The target was a putative lipoprotein from Teredinibacter turnerae.

Target sequence: MHKRTLLVIALVFTVITGCSRHSELHEAMETMGDSFKAMRNETDKAKLQEELAAFKGALDIAIQQKIMPEDQSVFDEGMKKTQEALAQLEAAVASGNDAAIAEALKKVGGFRKEFHEKLGVK

Starting antibody Fv, with the heavy chain (HC) and light chain (LC) each numbered sequentially: VH: QVQLQQSGPELVRPGVSVKISCKGSGHSFTNSKMHWVRQSHVKSLEWIGVIRPGNDKTNYNQRFKGKATMTVDKSSSTAYLELARLTSEDSAIYYCSRSSVLGPNGLDYWGQGTTLTVSS VL: DIMLTQSPLSLPVSLGDQASISCRSSQGLQDSSGINWLEWYLQKPGQSPKLLIYKASDRFSGVPDRFSGSGSGTDFILKISRVEAEDLGVYYCFQVLQPPYTFGGGTKLEIK

Predicted starting complex, target first:
């Protein structure tokens, strides 16, 4: 009855590899949302720059993704607007201008909301 | 696990309307698109249209405008297909199927189908 | 409307054979990025259709690797390298490049 050892090994492999899988786009969108929430209440410049880098990295991944053709134009426009607002946020954080940081964050949040409404997502 | 449960079979006379339901579970109803597809012996599979529960936007195959009306009830995660002025040519199996708004994966989950028989 | 023409209409096989199913589109299915928006579905007797292939060649999760899709523009092929009993049924191609989305007429894979 030596075949039972192989079944135990196979079960262990299944458990180890049985991670929850999300599309690369889904994970990028989650990272952007989490980073945005963290930045909204952050006053420390170094921590703002850290969350901004995470947001930018996730946005770079999201921009490369392809979805259904009927939605691609709206998706691409939303990503482009977010990228432009992020560049403004980067400049504001570098300058240390709190009012510019708050205004740029409002733009990022506004474009996220607009993009979700146009695609019919929450 | 995503599941789409459709209402039961319908046997009706010509000229009436019918409303078929499709209840979704195991997924975000508002992050999905709900498609309707019919299958008959004569024309095989035909795409009827799609509705977005998140904003109620619809896109109908022109062949079904005036025949089909798609709606959703977000509170119950249920999509509806209403078919008007039925004739024997509307006898078919009607499927709901979903796709993700943010994915390229096609119609990845299907309901079990609802058989509609229109007979005199 | 984009029309899809499948051939053959019926494909008798023996288990273990290779099978090839053709789908021809009345216009190109390639978007500006080079992606071909064609899908393949299998409908087994008494069941709903199931997604096999999307973007012409990408296997959906859980689909065995004996299924492969290929082609570009207007000409697409689904291949099954070694037909098994669970592969029998009707195969449909489906275009999602532009509405109205349209199905092919179907190809029935059946035992000789």
């Amino acid at each position: 009855m030596h075949k039972r050892t192989l079944l135990v090994i196979a079960l262990v492999f299944t458990v180890i590899t049985g991670c929850s899988r999300h599309s690369e786009l889904h994970e990028a969108m989650e990272t952007m949302g989490d980073s945005f929430k963290a930045m909204r209440n952050e006053t420390d410049k170094a921590k703002l720059q850290e969350e901004l880098a995470a947001f930018k990295g996730a946005l770079d991944i999201a921009i490369q993704q392809k979805i259904m053709p009927e939605d691609q134009s709206v998706f691409d426009e939303g990503m482009k607007k977010t990228q432009e607002a992020l560049a403004q946020l980067e400049a504001a954080v570098a300058s240390g201008n709190d009012a510019a940081i708050a205004e740029a964050l409002k733009k990022v949040g506004g474009f996220r909301k607009e993009f979700h409404e146009k695609l019919g997502v929450k | 696990q995503v599941q789409l449960q459709q209402s039961g079979p319908e046997l009706v006379r010509p000229g009436v309307s019918v409303k078929i339901s499709c209840k979704g579970s195991g997924h975000s109803f508002t992050n999905s698109k709900m498609h309707w597809v019919r299958q008959s012996h004569v024309k095989s599979l035909e795409w009827i249209g799609v509705i977005r529960p998140g904003n109620d936007k619809t896109n109908y195959n022109q062949r079904f405008k005036g025949k089909a009306t798609m709606t959703v009830d977000k509170s119950s995660s249920t999509a509806y297909l209403e078919l008007a002025r039925l004739t024997s040519e509307d006898s078919a199996i009607y499927y709901c199927s979903r796709s993700s708004v943010l994915g390229p994966n096609g119609l990845d989950y299907w309901g079990q189908g609802t058989t509609l028989t229109v007979s005199s | 409307d984009i029309m899809l023409t499948q051939s053959p209409l019926s494909l008798p096989v023996s288990l273990g054979d290779q099978a090839s199913i053709s789908c021809r589109s009345s216009q190109g299915l390639q978007d500006s990025s080079g992606i071909n928006w064609l899908e393949w579905y299998l409908q087994k007797p008494g069941q709903s259709p199931k997604l096999l292939i999307y973007k012409a060649s990408d296997r959906f999760s859980g689909v065995p690797d004996r299924f492969s899709g290929s082609g570009s523009g207007t000409d697409f092929i689904l291949k099954i390298s070694r037909v098994e009993a669970e592969d029998l049924g009707v195969y449909y191609c489906f275009q999602v490049l532009q509405p109205p989305y349209t199905f092919g007429g179907g190809t029935k894979l059946e035992i000789k």

All structures and effects on binding were computed, not measured.

## Design 1: LC V96I

LC V96, in CDR-L3, lay against target M68 and was replaced with isoleucine. The substitution was predicted to improve binding, and this design became the template, the best design so far and the basis for further substitutions. Isoleucine kept the contact with target M68, which also gained a contact with LC Y101 and a backbone-to-backbone hydrogen bond with HC G103. The extra methylene group may have filled the space around the methionine more closely and helped the neighbouring residues settle against it.

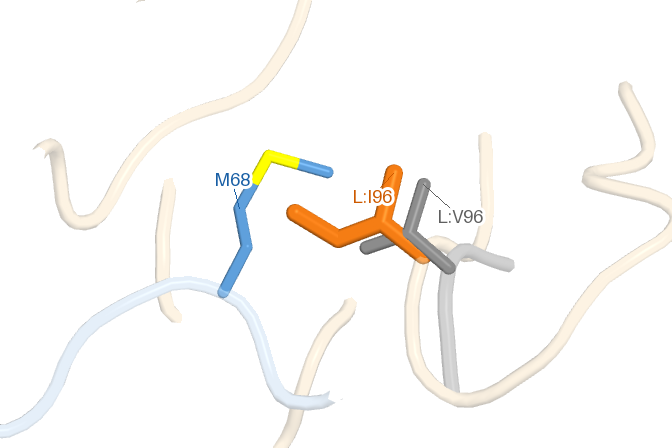
LC V96I beside target M68, with the old side chain in gray, the new one in orange and the target in blue. These views use one predicted model apiece and draw its polar contacts as dashes; the text follows the consensus of the predictions, so the two can differ.

## Design 2: HC N31L

In CDR-H1, leucine replaced HC N31, which had formed a hydrogen bond to the backbone of target K122. The modelled interaction was about as strong as before, and the template was retained. Leucine could not make the hydrogen bond but rested on target V121 instead, so a nonpolar contact may have offset the loss of a polar one.

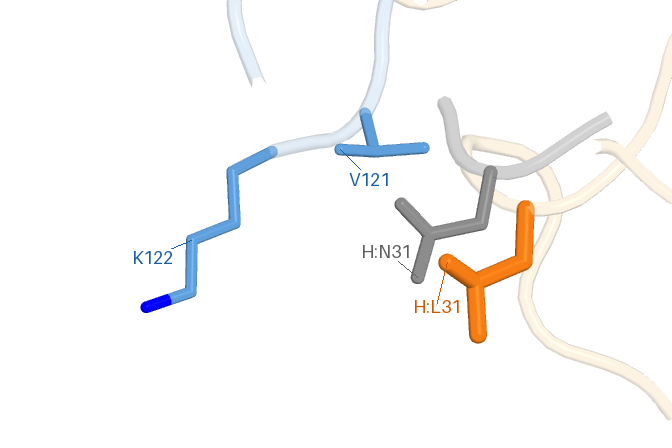
HC N31L with target V121 and K122.

## Design 3: HC G54E

HC G54 in CDR-H2, which only grazed target G120, was changed to glutamate. Predicted binding was essentially unchanged, and the substitution was not carried forward. The new side chain lay along target G120, V121 and K122 without forming a salt bridge to the lysine. These residues end the target chain, and contact with a potentially mobile tail may have been worth little.

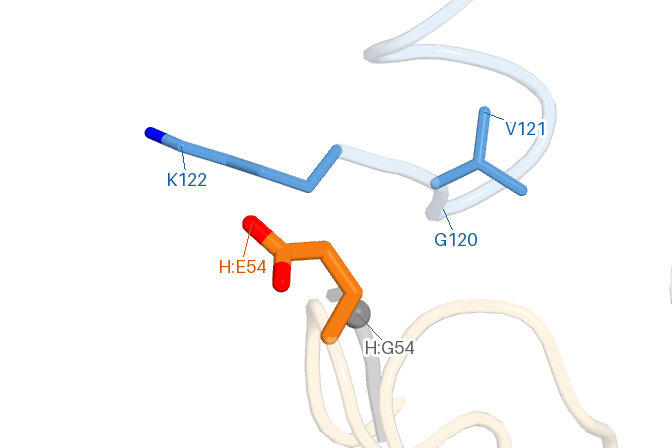
HC G54E with target G120, V121 and K122.

## Design 4: LC L97V

Valine was substituted for LC L97, a CDR-L3 residue in marginal contact with target P69. This was predicted neither to stabilize nor to destabilize the complex, so the template kept its leucine. Valine was just as peripheral to the proline, which probably explained the tolerance. Elsewhere, HC L102 met target F115 and LC K55 formed a hydrogen bond to the backbone of target K66, with no evident net benefit.

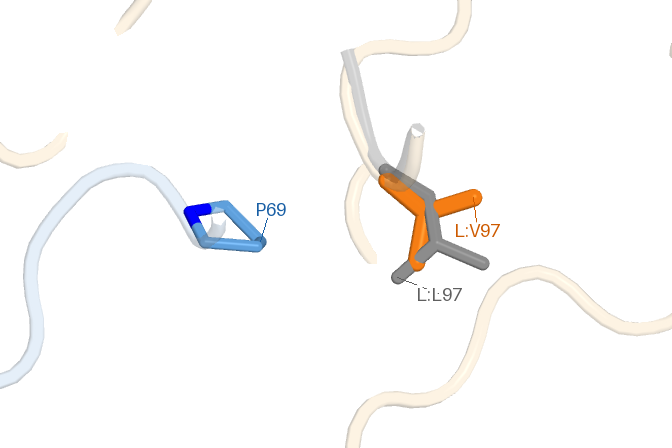
LC L97V next to target P69.

## Design 5: HC G103M, LC I96F and LC Y101H

This design combined HC G103M in CDR-H3 with LC I96F and LC Y101H in CDR-L3. All three original residues contacted target M68, the glycine through its backbone hydrogen bond, and the tyrosine was also hydrogen-bonded to target E70. Together the substitutions were predicted to impair binding, and none was kept.

The antibody shifted on the target. LC F96 still lay against target M68, but LC H101 scarcely reached target E70, and HC M103 only brushed target R21, H22 and S23. HC V101 and HC L102 lost their respective contacts with target L119 and F75, although HC N31 and HC P104 gained others. The loss of hydrogen bonds and hydrophobic packing was a plausible cause, but it could not be assigned to one substitution.

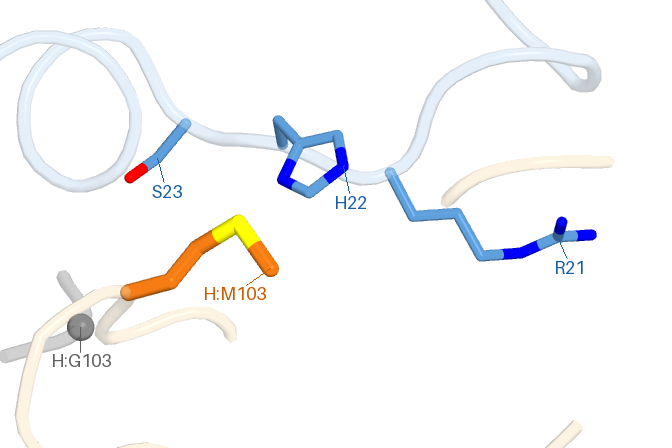
HC G103M with target R21, H22 and S23.

## Design 6: HC G54I, HC N55Y and HC S99T

HC G54I and HC N55Y in CDR-H2 were accompanied by HC S99T in CDR-H3. In the template, HC N55 made hydrogen bonds to the backbone of target E117 and K118 and rested on target G120, while the glycine and serine lightly touched target G120 and M68, respectively. The modelled interaction became much weaker, leaving the template in place.

In an altered pose, HC I54 contacted target G120 and K122, and HC T99 had no persistent partner. HC Y55 lay on target E117 and G120 without the hydrogen bonds. A small amide is well suited to the exposed backbone at the end of a helix, so its replacement by a bulky ring may have contributed, although that substitution was not tested alone.

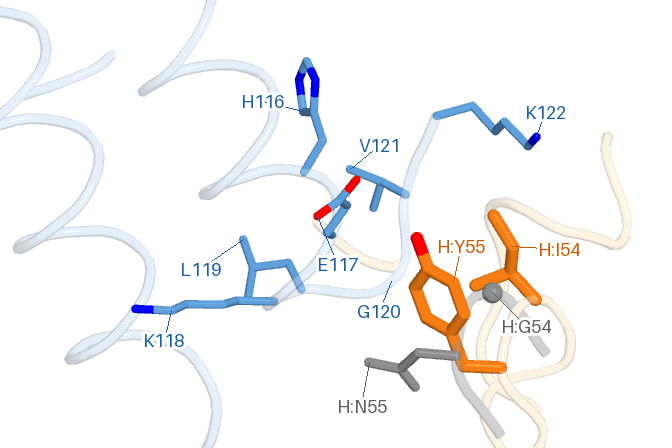
HC N55Y and HC G54I with the target segment from H116 to K122.

## Design 7: HC G103P

Proline was introduced on its own at HC G103, the CDR-H3 residue whose backbone was hydrogen-bonded to that of target M68. It was predicted to destabilize the complex severely and was discarded. The pose changed, the hydrogen bond gave way to packing against target I67, and HC L102 parted from target F75. New contacts of HC N105 with target M68 and LC S33 with target K66 did not compensate. Proline restricts the backbone and adds bulk, so it probably prevented a loop conformation available to glycine.

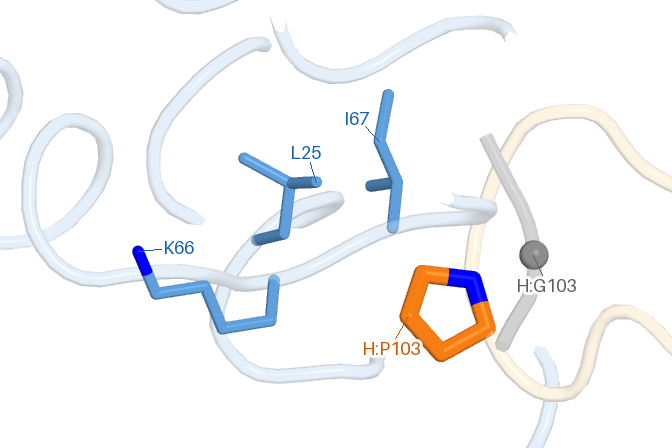
HC G103P with target L25, K66 and I67, the template antibody superimposed on the new pose.

## Design 8: HC K33N

HC K33 in CDR-H1 formed salt bridges with target E70 and D71. Its replacement with asparagine was predicted to impair binding, and the lysine was retained. The shorter, neutral side chain made neither salt bridge and only skimmed target M68. As the antibody moved, HC R52 lost its salt bridge to target E70, HC N55 its hydrogen bond to target E117, and HC V101 its contact with target L119. Gains elsewhere, including a hydrogen bond from HC N59 to target E70, were insufficient. The long, positively charged lysine appeared to hold the antibody in register with the acidic pair.

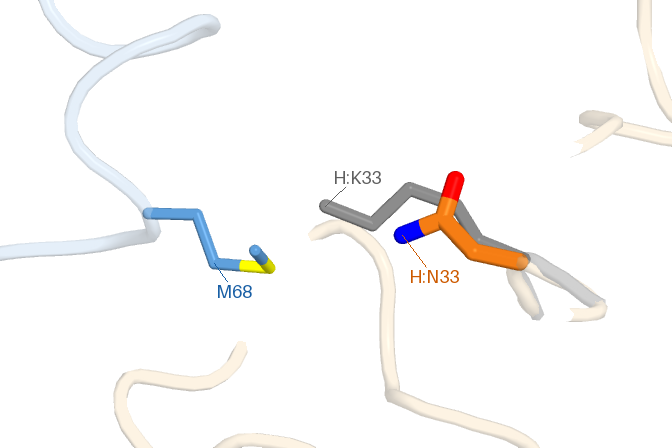
HC K33N with target M68, the template antibody superimposed on the new pose.

## Design 9: HC S100E

Glutamate replaced HC S100, a CDR-H3 residue with no consistent target contact. The modelled interaction grew stronger, and the design became the template, now carrying LC V96I and HC S100E. The glutamate made only a glancing contact with target H26. An attraction between carboxylate and histidine was conceivable, but the contacts did not clearly explain the gain.

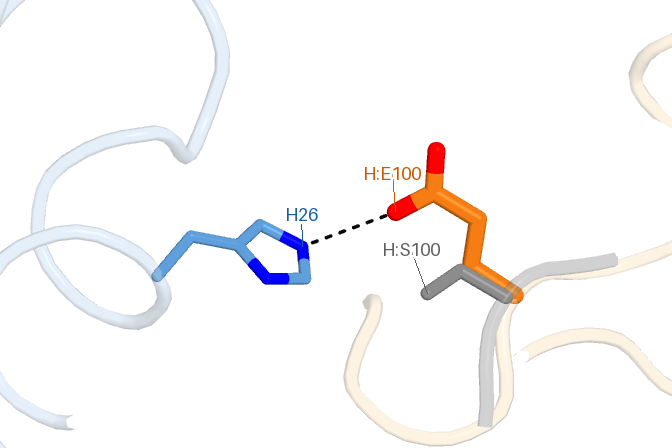
HC S100E near target H26.

## Design 10: HC K33V, LC S33Y and LC Y54T

HC K33V was combined with LC S33Y in CDR-L1 and LC Y54T in the framework. The lysine had paired with target E70 and D71, the serine had just reached target K66, and the tyrosine had no regular target contact. The combination was predicted to destabilize the complex and was not adopted.

LC Y33 lay against target K66 and Q72 and formed a hydrogen bond to target D76, whereas HC V33 and LC T54 made no lasting contact. HC L102 gained contacts with target D71 and L119, while HC N31 lost its hydrogen bond to target K122 and LC Y101 its packing with target M68. In light of design 8, loss of the salt bridges was the likeliest cause, and the separate effect of the new tyrosine remained unknown.

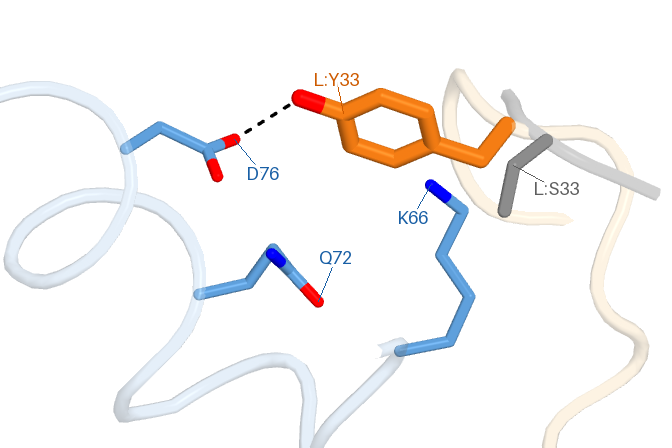
LC S33Y with target K66, Q72 and D76.

## Design 11: HC G54N, HC L102A and HC G103I

HC G54N, at the fringe of target G120, was made together with HC L102A and HC G103I. These two CDR-H3 positions had supplied the packing against target F75 and the backbone hydrogen bond to target M68. Binding was predicted to be greatly impaired, and the template stood.

The antibody was displaced, with HC N54 taking over the contact with target G120 from HC N55. HC A102 only grazed target L25 and I67, and HC I103 barely reached target S23. Shortening the leucine probably removed useful hydrophobic contact, and a branched residue in place of glycine may have distorted the loop, but these effects were not separated.

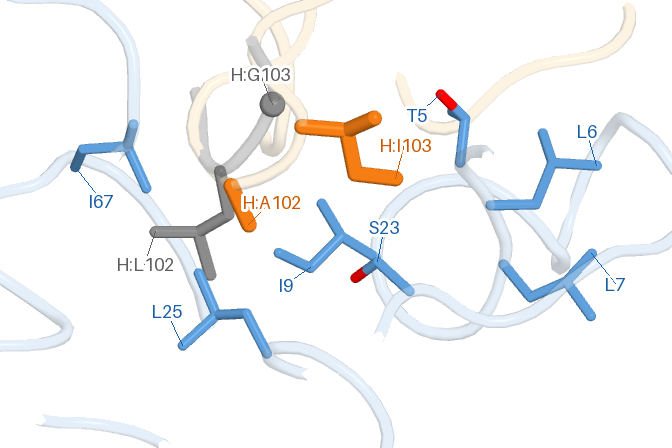
HC L102A and HC G103I with target residues including S23, L25 and I67, the template antibody superimposed on the new pose.

## Design 12: HC G103F, LC Y54L and LC I96W

HC G103F and LC I96W placed aromatic rings at two positions that contacted target M68, while LC Y54L changed a framework residue with no stable target partner. The result was a far weaker modelled interaction, and all three were dropped. LC W96 still met target M68, and HC F103 rested on target L25 and H26. However, the backbone hydrogen bond disappeared, as did the packing of HC L102 with target F75 and LC Y101 with target M68. Crowding by either ring was possible, and the outcome agreed with the other replacements of HC G103.

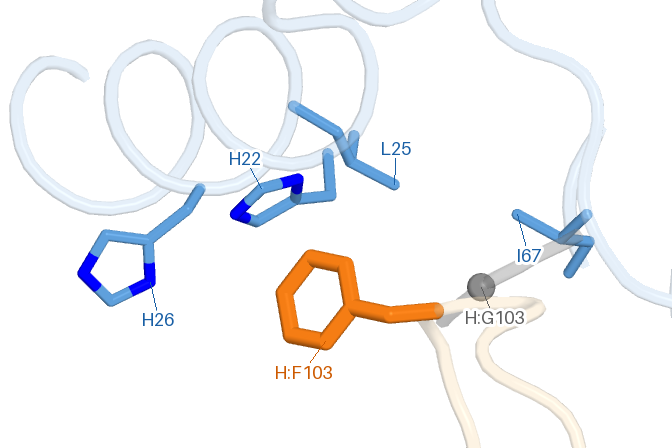
HC G103F with target H22, L25, H26 and I67.

## Design 13: HC L102Y, HC N105S and LC D58N

HC L102Y and HC N105S in CDR-H3 were joined by LC D58N in CDR-L2. The leucine had lain against target F75, the asparagine had brushed target M68, and the aspartate had no persistent target contact. This set was predicted to stabilize the complex, and all three substitutions entered the template.

HC Y102 nestled among target L25, M29, F75, H116, L119 and V121 and formed a hydrogen bond to the histidine. HC S105 and LC N58 remained as peripheral as their predecessors, while LC W37 and LC K55 gained contacts with target K66. A ring with a polar tip suited the largely hydrophobic pocket and was the likeliest source of the gain, although it was not tested alone. The hydrogen bonds from HC N31 to target K122 and from HC G103 to target M68 were lost, suggesting that the glycine mattered more for its size or flexibility than for that bond.

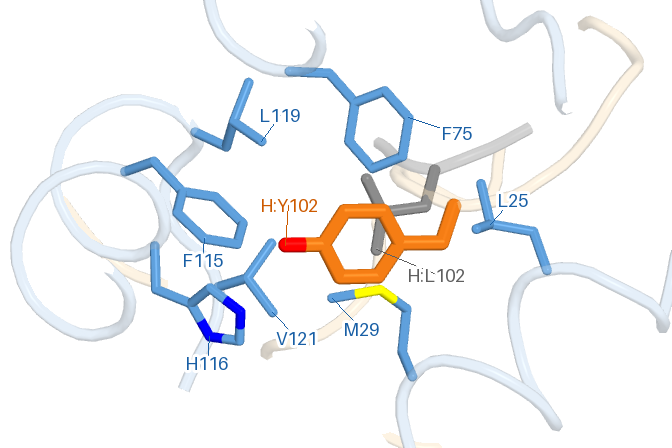
HC L102Y with target L25, M29, F75, F115, H116, L119 and V121.

## Design 14: HC N31S

HC N31 in CDR-H1, by now only loosely touching target H26, V121 and K122, was changed to serine. No appreciable change in binding was predicted, and the substitution was not kept. Serine stayed in faint contact with target H26 and V121. As in design 2, the position seemed to contribute little.

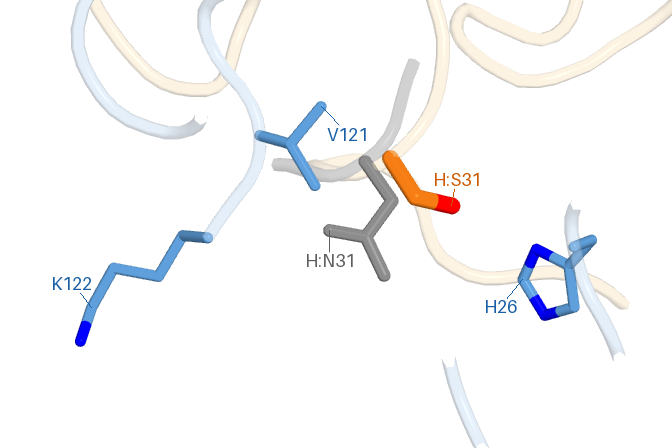
HC N31S with target H26, V121 and K122.

## Final design and interface requirements

Design 13 was the best overall, carrying HC S100E, HC L102Y, HC N105S, LC D58N and LC V96I. Its modelled interaction was much stronger than that of the starting antibody, and its interface was predicted with confidence.

Final sequence: VH: QVQLQQSGPELVRPGVSVKISCKGSGHSFTNSKMHWVRQSHVKSLEWIGVIRPGNDKTNYNQRFKGKATMTVDKSSSTAYLELARLTSEDSAIYYCSRSEVYGPSGLDYWGQGTTLTVSS VL: DIMLTQSPLSLPVSLGDQASISCRSSQGLQDSSGINWLEWYLQKPGQSPKLLIYKASNRFSGVPDRFSGSGSGTDFILKISRVEAEDLGVYYCFQILQPPYTFGGGTKLEIK

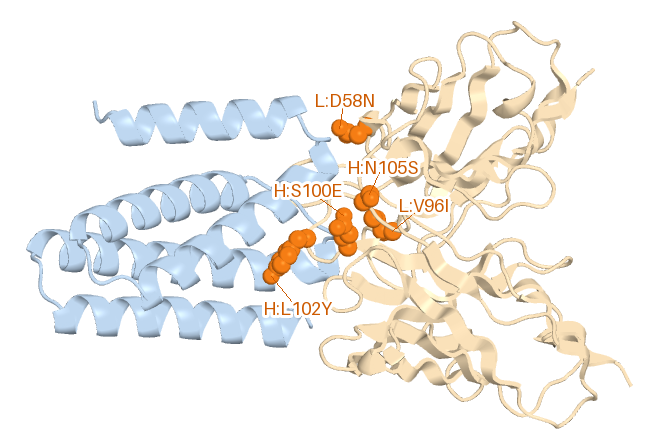
The final complex, with the target in pale blue, the antibody in pale orange and the side chains that differ from the start as orange spheres.

The predictions favored long, positively charged side chains at HC 33 and HC 52, facing target E70 and D71, and a tyrosine at HC 102 in the pocket around target F75 and H116. Isoleucine was preferred to valine at LC 96 beside target M68, and glutamate to serine at HC 100, for less clear reasons. The best model also kept a small amide at HC N55 against the target backbone, nonpolar HC V101 on target L119 and V121, and aromatic LC W37 and LC Y101 along target K66 to E70.

The substitutions tried singly at HC 31, HC 54 and LC 97 made little predicted difference. The predictions argued most clearly against replacing HC G103 or removing the charge of HC K33. Aromatic residues at LC 96 or HC 55, histidine at LC 101 and alanine at HC 102 were also disfavored, but with less certainty, because each appeared only alongside other substitutions.